Minibinder variants against an AsnC family transcriptional regulator

A histidine stands out on the helical side of this site, between an alanine-bearing patch and the edge of a β-strand. The target is an AsnC family transcriptional regulator from Hyphomicrobiales, and the binder is a helical miniprotein of 64 residues. All structures and binding outcomes here are computational predictions, and none has been measured.

Target sequence: MDEIDRRIIQTLRGDGRISNADLAAAVGLSASACHRRVRLLEESGTIRGYTALIGGAVDGPGLVVLTQFTLDRQTEDYLNRFEAAVRRCPEVQDCYLMTGTADYLVKLKVIDAADYERLHKDVLSRLPGVARLQSSFAIRTVVAAGRPL

Starting binder: SIREKFEELLSMIEYFKGRAPSDADKQRLQNLYDKVAAAEPTEDNYERLELELYREMSKVELVP

Co-folded model of the target and the binder:
């Protein structure tokens, strides 16, 4: 990946809806050269996709919960079973295998306290191999996805 | 309704009290239950008590 490709990516980070003509001008390419480079970045998976950032007014503020999990064992089969189950949970925003006392840290987004209880009953308590879990509830989100709120 | 929200809050406290591992954790959650049950069901009280529940839950390590 060369310097021109890095400029394309940096420009797209700020404005994913920029026209090809404007992007080409910004990075010093012809329109056709810019289009080709963007397609190659998309085909290689360097650009994985585009999305919209949706404001809280549409879905409401919700409740962000950070849950730490400790498994009964840290063997490969326990880790794989847990991770497979987490991948099937749409409420999970992020999941990390951690160094330290907990095995996983999971970011959840739910509607409210009652919704978290439902999630705990129906999903979290049924995750395979879990010995303990502890949740912390975000009072407010100050920065999300690298952007202040 | 606000009445239903308070009933949900009481139910949630009971659920987590049953899963708390220590008598001390259970007693703190029972104390919160009693506070919610005694409170007038208003939006202001709900917001305050919901925040108290979040703070108490952050102190508790649950078992599945």
């Amino acid at each position: 990946m060369d310097e021109i490709d890095r400029r394309i990516i940096q420009t797209l980070r700020g404005d994913g809806r920029i026209s090809n003509a404007d992007l080409a001008a910004a990075v010093g390419l012809s329109a056709s050269a810019c289009h080709r480079r963007v397609r190659l970045l998309e085909e290689s998976g360097t650009i994985r996709g585009y999305t919209a950032l949706i404001g809280g007014a549409v879905d409401g503020p919700g409740l962000v919960v950070l849950t730490q999990f400790t498994l009964d064992r840290q063997t490969e089969d326990y880790l794989n079973r847990f991770e497979a189950a987490v991948r099937r949970c749409p409420e999970v925003q992020d999941c990390y295998l951690m160094t330290g006392t907990a095995d996983y840290l999971v970011k959840l987004k739910v509607i409210d306290a009652a919704d978290y209880e439902r999630l705990h009953k129906d999903v979290l308590s049924r995750l395979p191999g879990v010995a303990r879990l502890q949740s912390s509830f975000a009072i407010r989100t100050v920065v999300a996805a690298g952007r202040p709120l | 309704s606000i009445r239903e929200k308070f009933e949900e809050l009481l139910s949630m406290i009971e659920y987590f009290k049953g899963r708390a591992p220590s008598d001390a954790d259970k007693q703190r959650l029972q104390n919160l239950y009693d506070k919610v049950a005694a409170a007038e069901p208003t939006e202001d009280n709900y917001e305050r008590l919901e925040l108290e529940l979040y703070r108490e839950m952050s102190k508790v390590e649950l078992v599945p």

In the starting model, binder helix 1 lies along target residues A113 to K121, a stretch that includes the histidine, H120. Binder helix 3 and the loop after it follow the target strand around L133 to F137. Each round mutates the parent, meaning the best design so far.

Round 1. Y15→D/K59→Q is predicted to be harmful. In helix 1, binder Y15 rests against target E117, H120 and K121 and hydrogen-bonds to H120, whereas K59 in helix 3 only grazes target Q134. The variant cannot be placed reliably. Losing the ring and putting an acid near E117 is the likelier cause, though the two mutations are not separated.

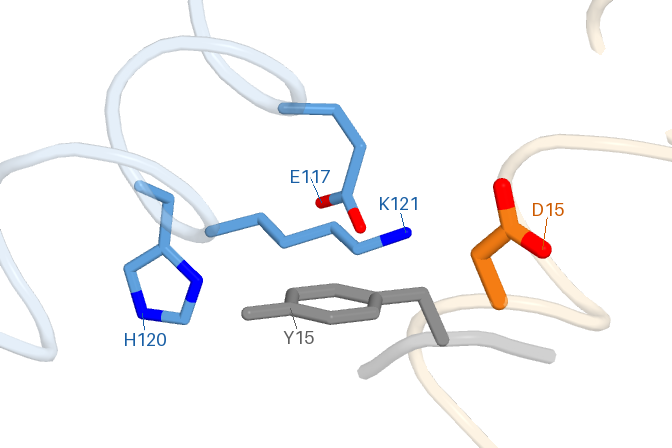
Y15→D near target E117, H120 and K121, with the old side chain gray, the new one orange and target residues blue. These views use one predicted model apiece and draw its polar contacts as dashes; the text goes by what most predictions agree on, which may be fewer bonds.

Round 2. With M12→K, the design is predicted to bind worse. The parent's helix 1 methionine lies against target A113 and E117, and the variant has no dependable pose. Although lysine could in principle pair with E117, the result suggests that this spot prefers a nonpolar side chain.

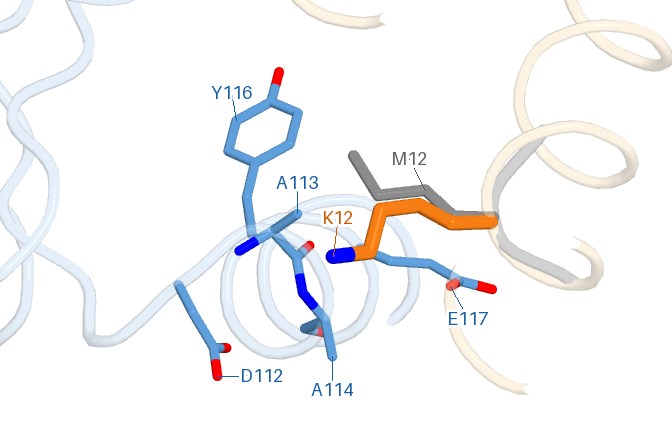
M12→K, laid onto the parent's pose, with target A113, A114, Y116 and E117.

Round 3. R19→V is computed to be neutral. Arginine at this helix 1 position brushes target H120 and S125, and valine only skims H120. Neither seems to contribute much, and the parent stays.

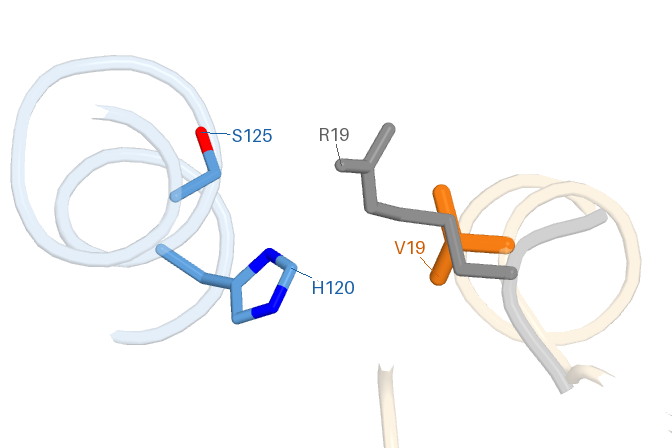
R19→V beside target H120 and S125.

Round 4. L62→P is computed to be unfavorable. Binder L62, in the terminal loop, contacts target H120 and L133 and forms a backbone-to-backbone hydrogen bond with L133. Proline lacks an amide hydrogen and restricts the backbone, so it plausibly disrupts this pairing, although the variant's placement is uncertain.

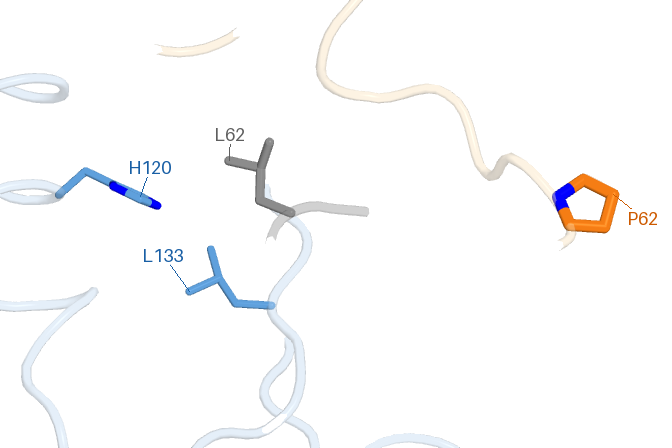
L62→P, overlaid on the parent's pose, with target H120 and L133.

Round 5. The Y15→W variant is predicted to bind worse. Tryptophan remains aromatic, but it is bulkier and lacks the tyrosine hydroxyl. No trustworthy pose emerges. Together with round 1, this suggests that tyrosine's particular shape and hydrogen bonding suit the surface formed by target E117, H120 and K121.

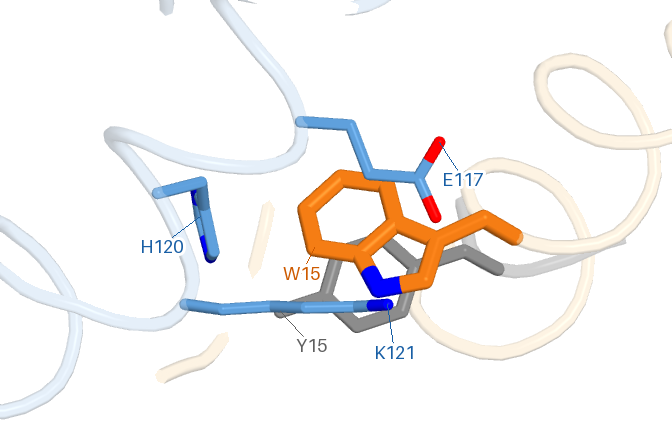
Y15→W among target E117, H120 and K121.

Round 6. P64→K is predicted to be harmless, with no gain. The binder's last residue sits against target S125, V130 and A131 in the parent, while the lysine variant's contacts are unresolved. A chain end may simply accommodate change easily. Proline stays.

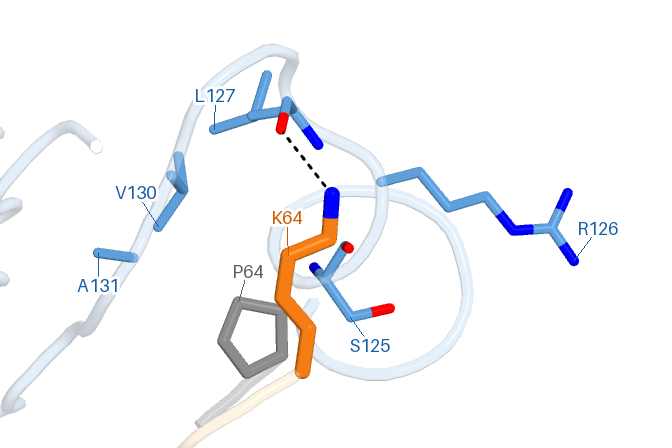
P64→K near target S125, V130 and A131.

Round 7. L51→G leaves predicted binding about the same. Glycine removes the helix 3 side chain that leans on target I139, which suggests that this contact is dispensable, though there is no reliable pose to check. The parent is kept.

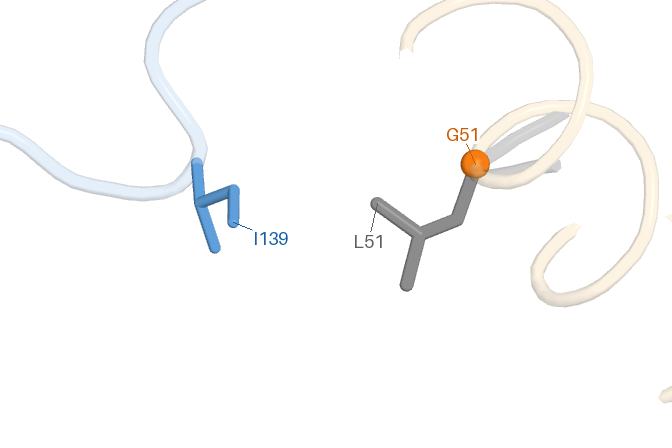
L51→G next to target I139.

Round 8. S11→G/R19→V is computed to make little difference. In helix 1, position 11 loses its faint contact with target E117, and V19 this time settles against target H120. Neither shift appears to matter much, and neither mutation is kept.

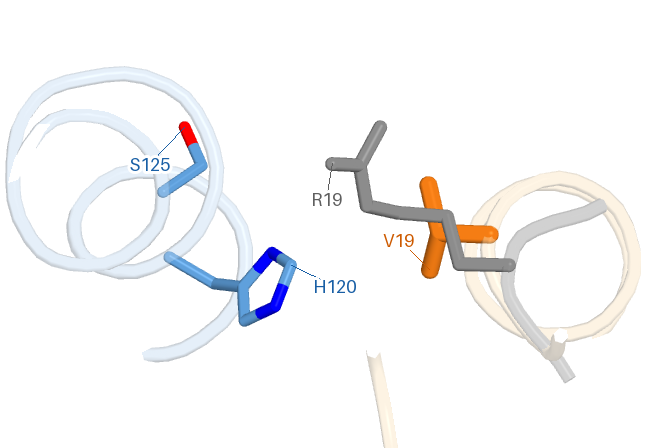
R19→V with target H120 and S125.

Round 9. E50→M/R55→D, both in helix 3, is predicted to be neutral. Binder M50 presses on target A113, which the glutamate hardly reaches, and D55 gives up the arginine's marginal contact with target I139. Elsewhere, binder M12 gains target A114 while binder L51 loses I139. These changes may cancel or may each be minor. The starting design remains the parent.

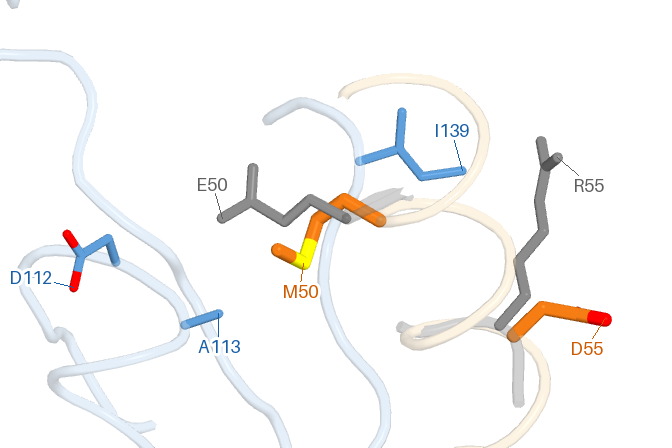
E50→M/R55→D with target D112, A113 and I139.

Round 10. E61→N is predicted to be harmful. In the binder's loop, E61 lies against target R132 and Q134 and forms a salt bridge with R132. Asparagine is shorter and uncharged, so loss of that bridge is a reasonable explanation, although the variant cannot be positioned with confidence.

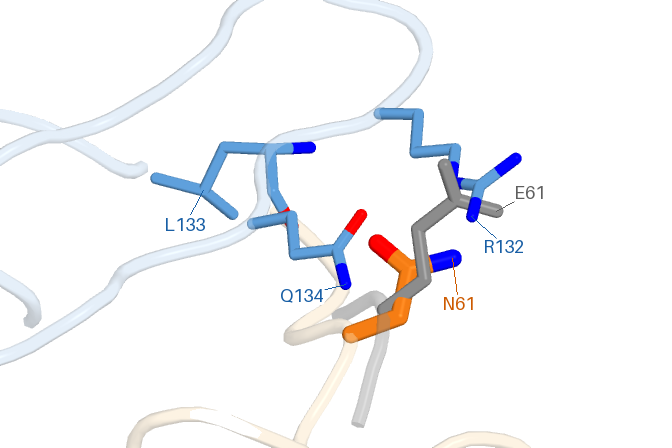
E61→N beside target R132, L133 and Q134.

Round 11. With L62→F, the design is predicted to bind far better, and it becomes the parent. Phenylalanine keeps both the backbone hydrogen bond and the packing with target L133, while the leucine's contact with target H120 disappears. A broad, flat ring may fit better beside the strand without disturbing the backbone as proline would. The contacts alone do not explain the size of the gain.

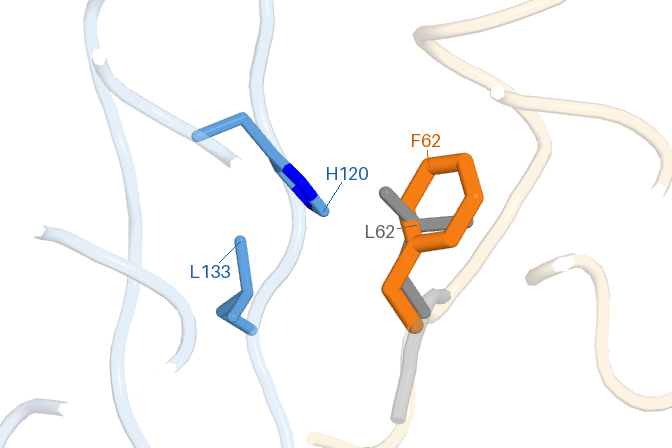
L62→F with target H120 and L133.

Round 12. R19→K/L51→M is predicted to be harmless but no improvement. Binder K19 loses the arginine's glancing contact with target H120, and M51 meets target I139 as leucine does. Both mutations conserve the side chain's character, and neither is carried forward.

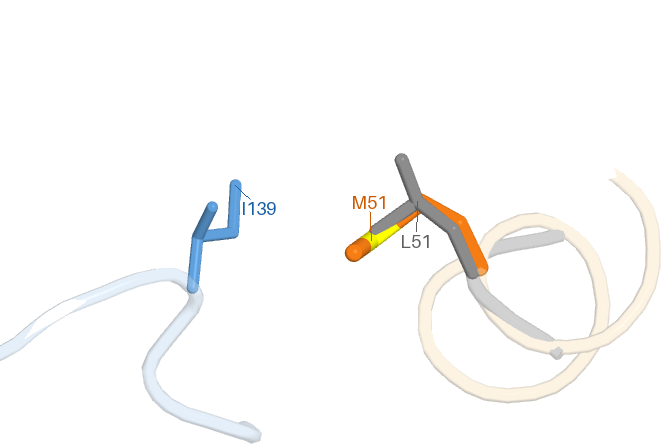
L51→M next to target I139.

Round 13. L51→M/Y54→W is computed to be strongly unfavorable. In the parent, Y54 of helix 3 nestles among target L63, A113 and F137, and the variant has no credible pose. Since L51→M is tolerated in round 12, suspicion falls on the tryptophan, which is probably too large for this space.

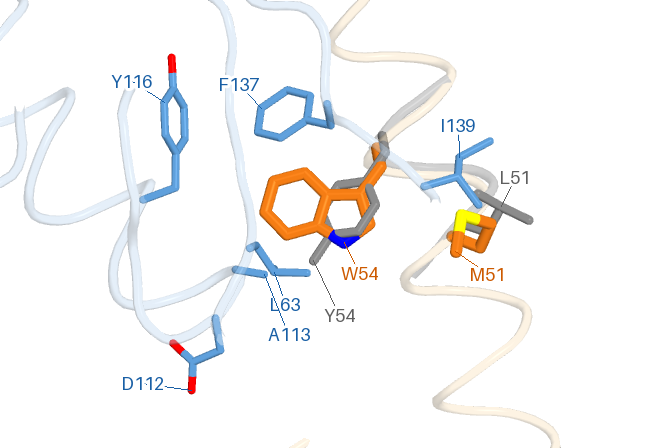
L51→M/Y54→W with target L63, A113, Y116, F137 and I139.

Round 14. R19→Y is predicted to be helpful and joins L62→F in the parent. Tyrosine lies against target H120, which arginine only brushes. Valine also reaches H120 in round 8 without an overall gain, so the benefit may come from setting an aromatic ring against the histidine.

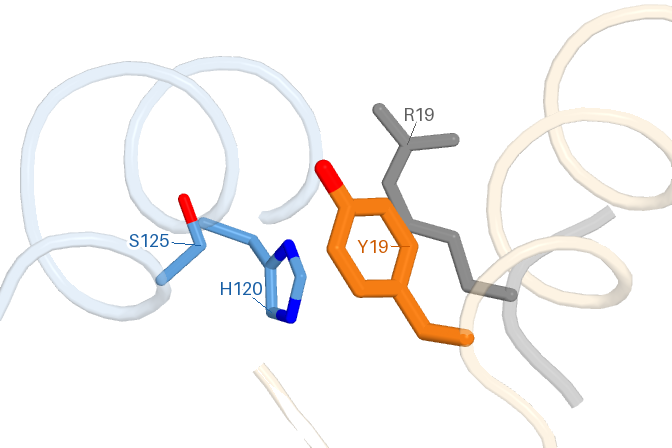
R19→Y beside target H120 and S125.

Round 15. The E61→W variant is predicted to bind far worse. Tryptophan spreads over target Q68, R132, L133 and Q134, but the salt bridge to R132 is gone, and binder M57 loses a contact that the parent makes with target Y116. As with asparagine, the missing negative charge is the likely problem, and wider contact does not appear to compensate.

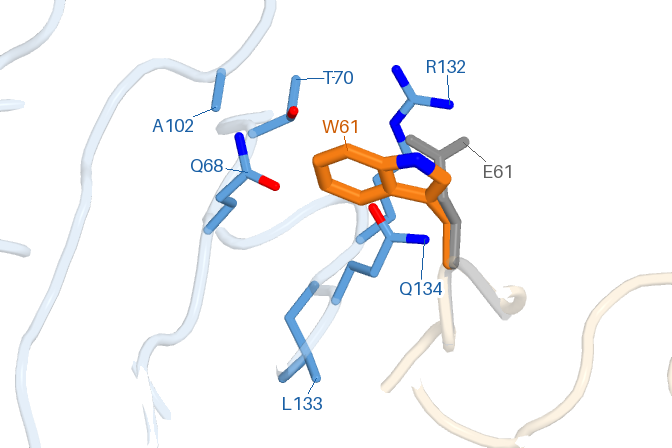
E61→W among target Q68, R132, L133 and Q134.

Round 16. M12→I/V60→I is computed to be favorable, and both mutations are kept. Binder I12 retains target A113 and trades E117 for A114, a sensible match of a nonpolar side chain to alanines. In the loop, I60 only skims target L133 and Q134, as valine does. Binder E8 regains its starting contact with A114, and binder Y54 adds a hydrogen bond to the A113 backbone. The changes cluster around position 12, but neither mutation is tested alone.

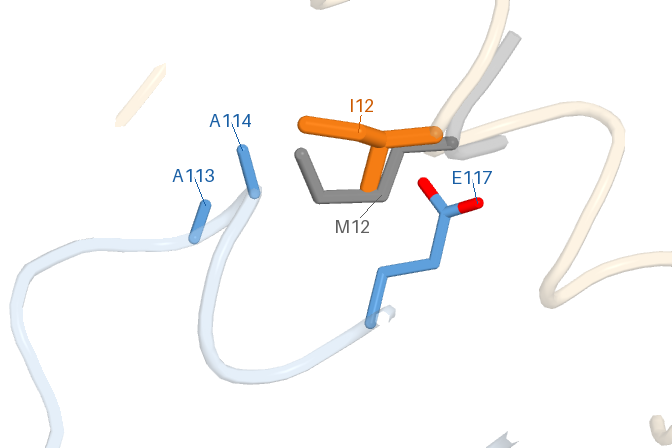
M12→I with target A113, A114 and E117.

The best-ranked design of the series carries M12→I/R19→Y/V60→I/L62→F and is predicted to bind far better than the start, with a confidently modelled interface.

Final binder: SIREKFEELLSIIEYFKGYAPSDADKQRLQNLYDKVAAAEPTEDNYERLELELYREMSKIEFVP

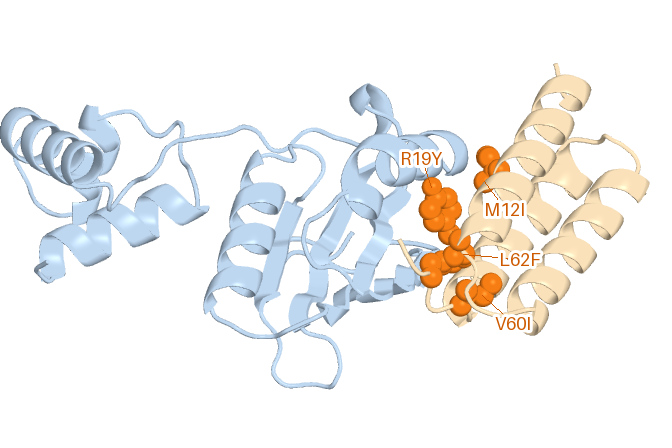
The final complex, with the target pale blue, the binder pale orange and side chains that differ from the start as orange spheres.

Along the target strand, the predictions favor a binder loop with phenylalanine at 62, its backbone paired with target L133, and glutamate at 61 to meet target R132. Around target H120 they favor tyrosines at binder positions 15 and 19. Near target A113 they favor tyrosine at binder position 54 and a nonpolar residue at 12, with isoleucine at both 12 and 60 ranking best. Binder E8, F16, M57 and S58 also line the modelled interface, but are never varied.

Binder positions 51 and 64 appear tolerant, as do 11, 50 and 55 in the pairs tried. The predictions argue against lysine at 12, proline at 62, losing the acid at 61, and tryptophan at 15. Aspartate at 15 and tryptophan at 54, each seen only alongside another mutation, are probably best avoided too.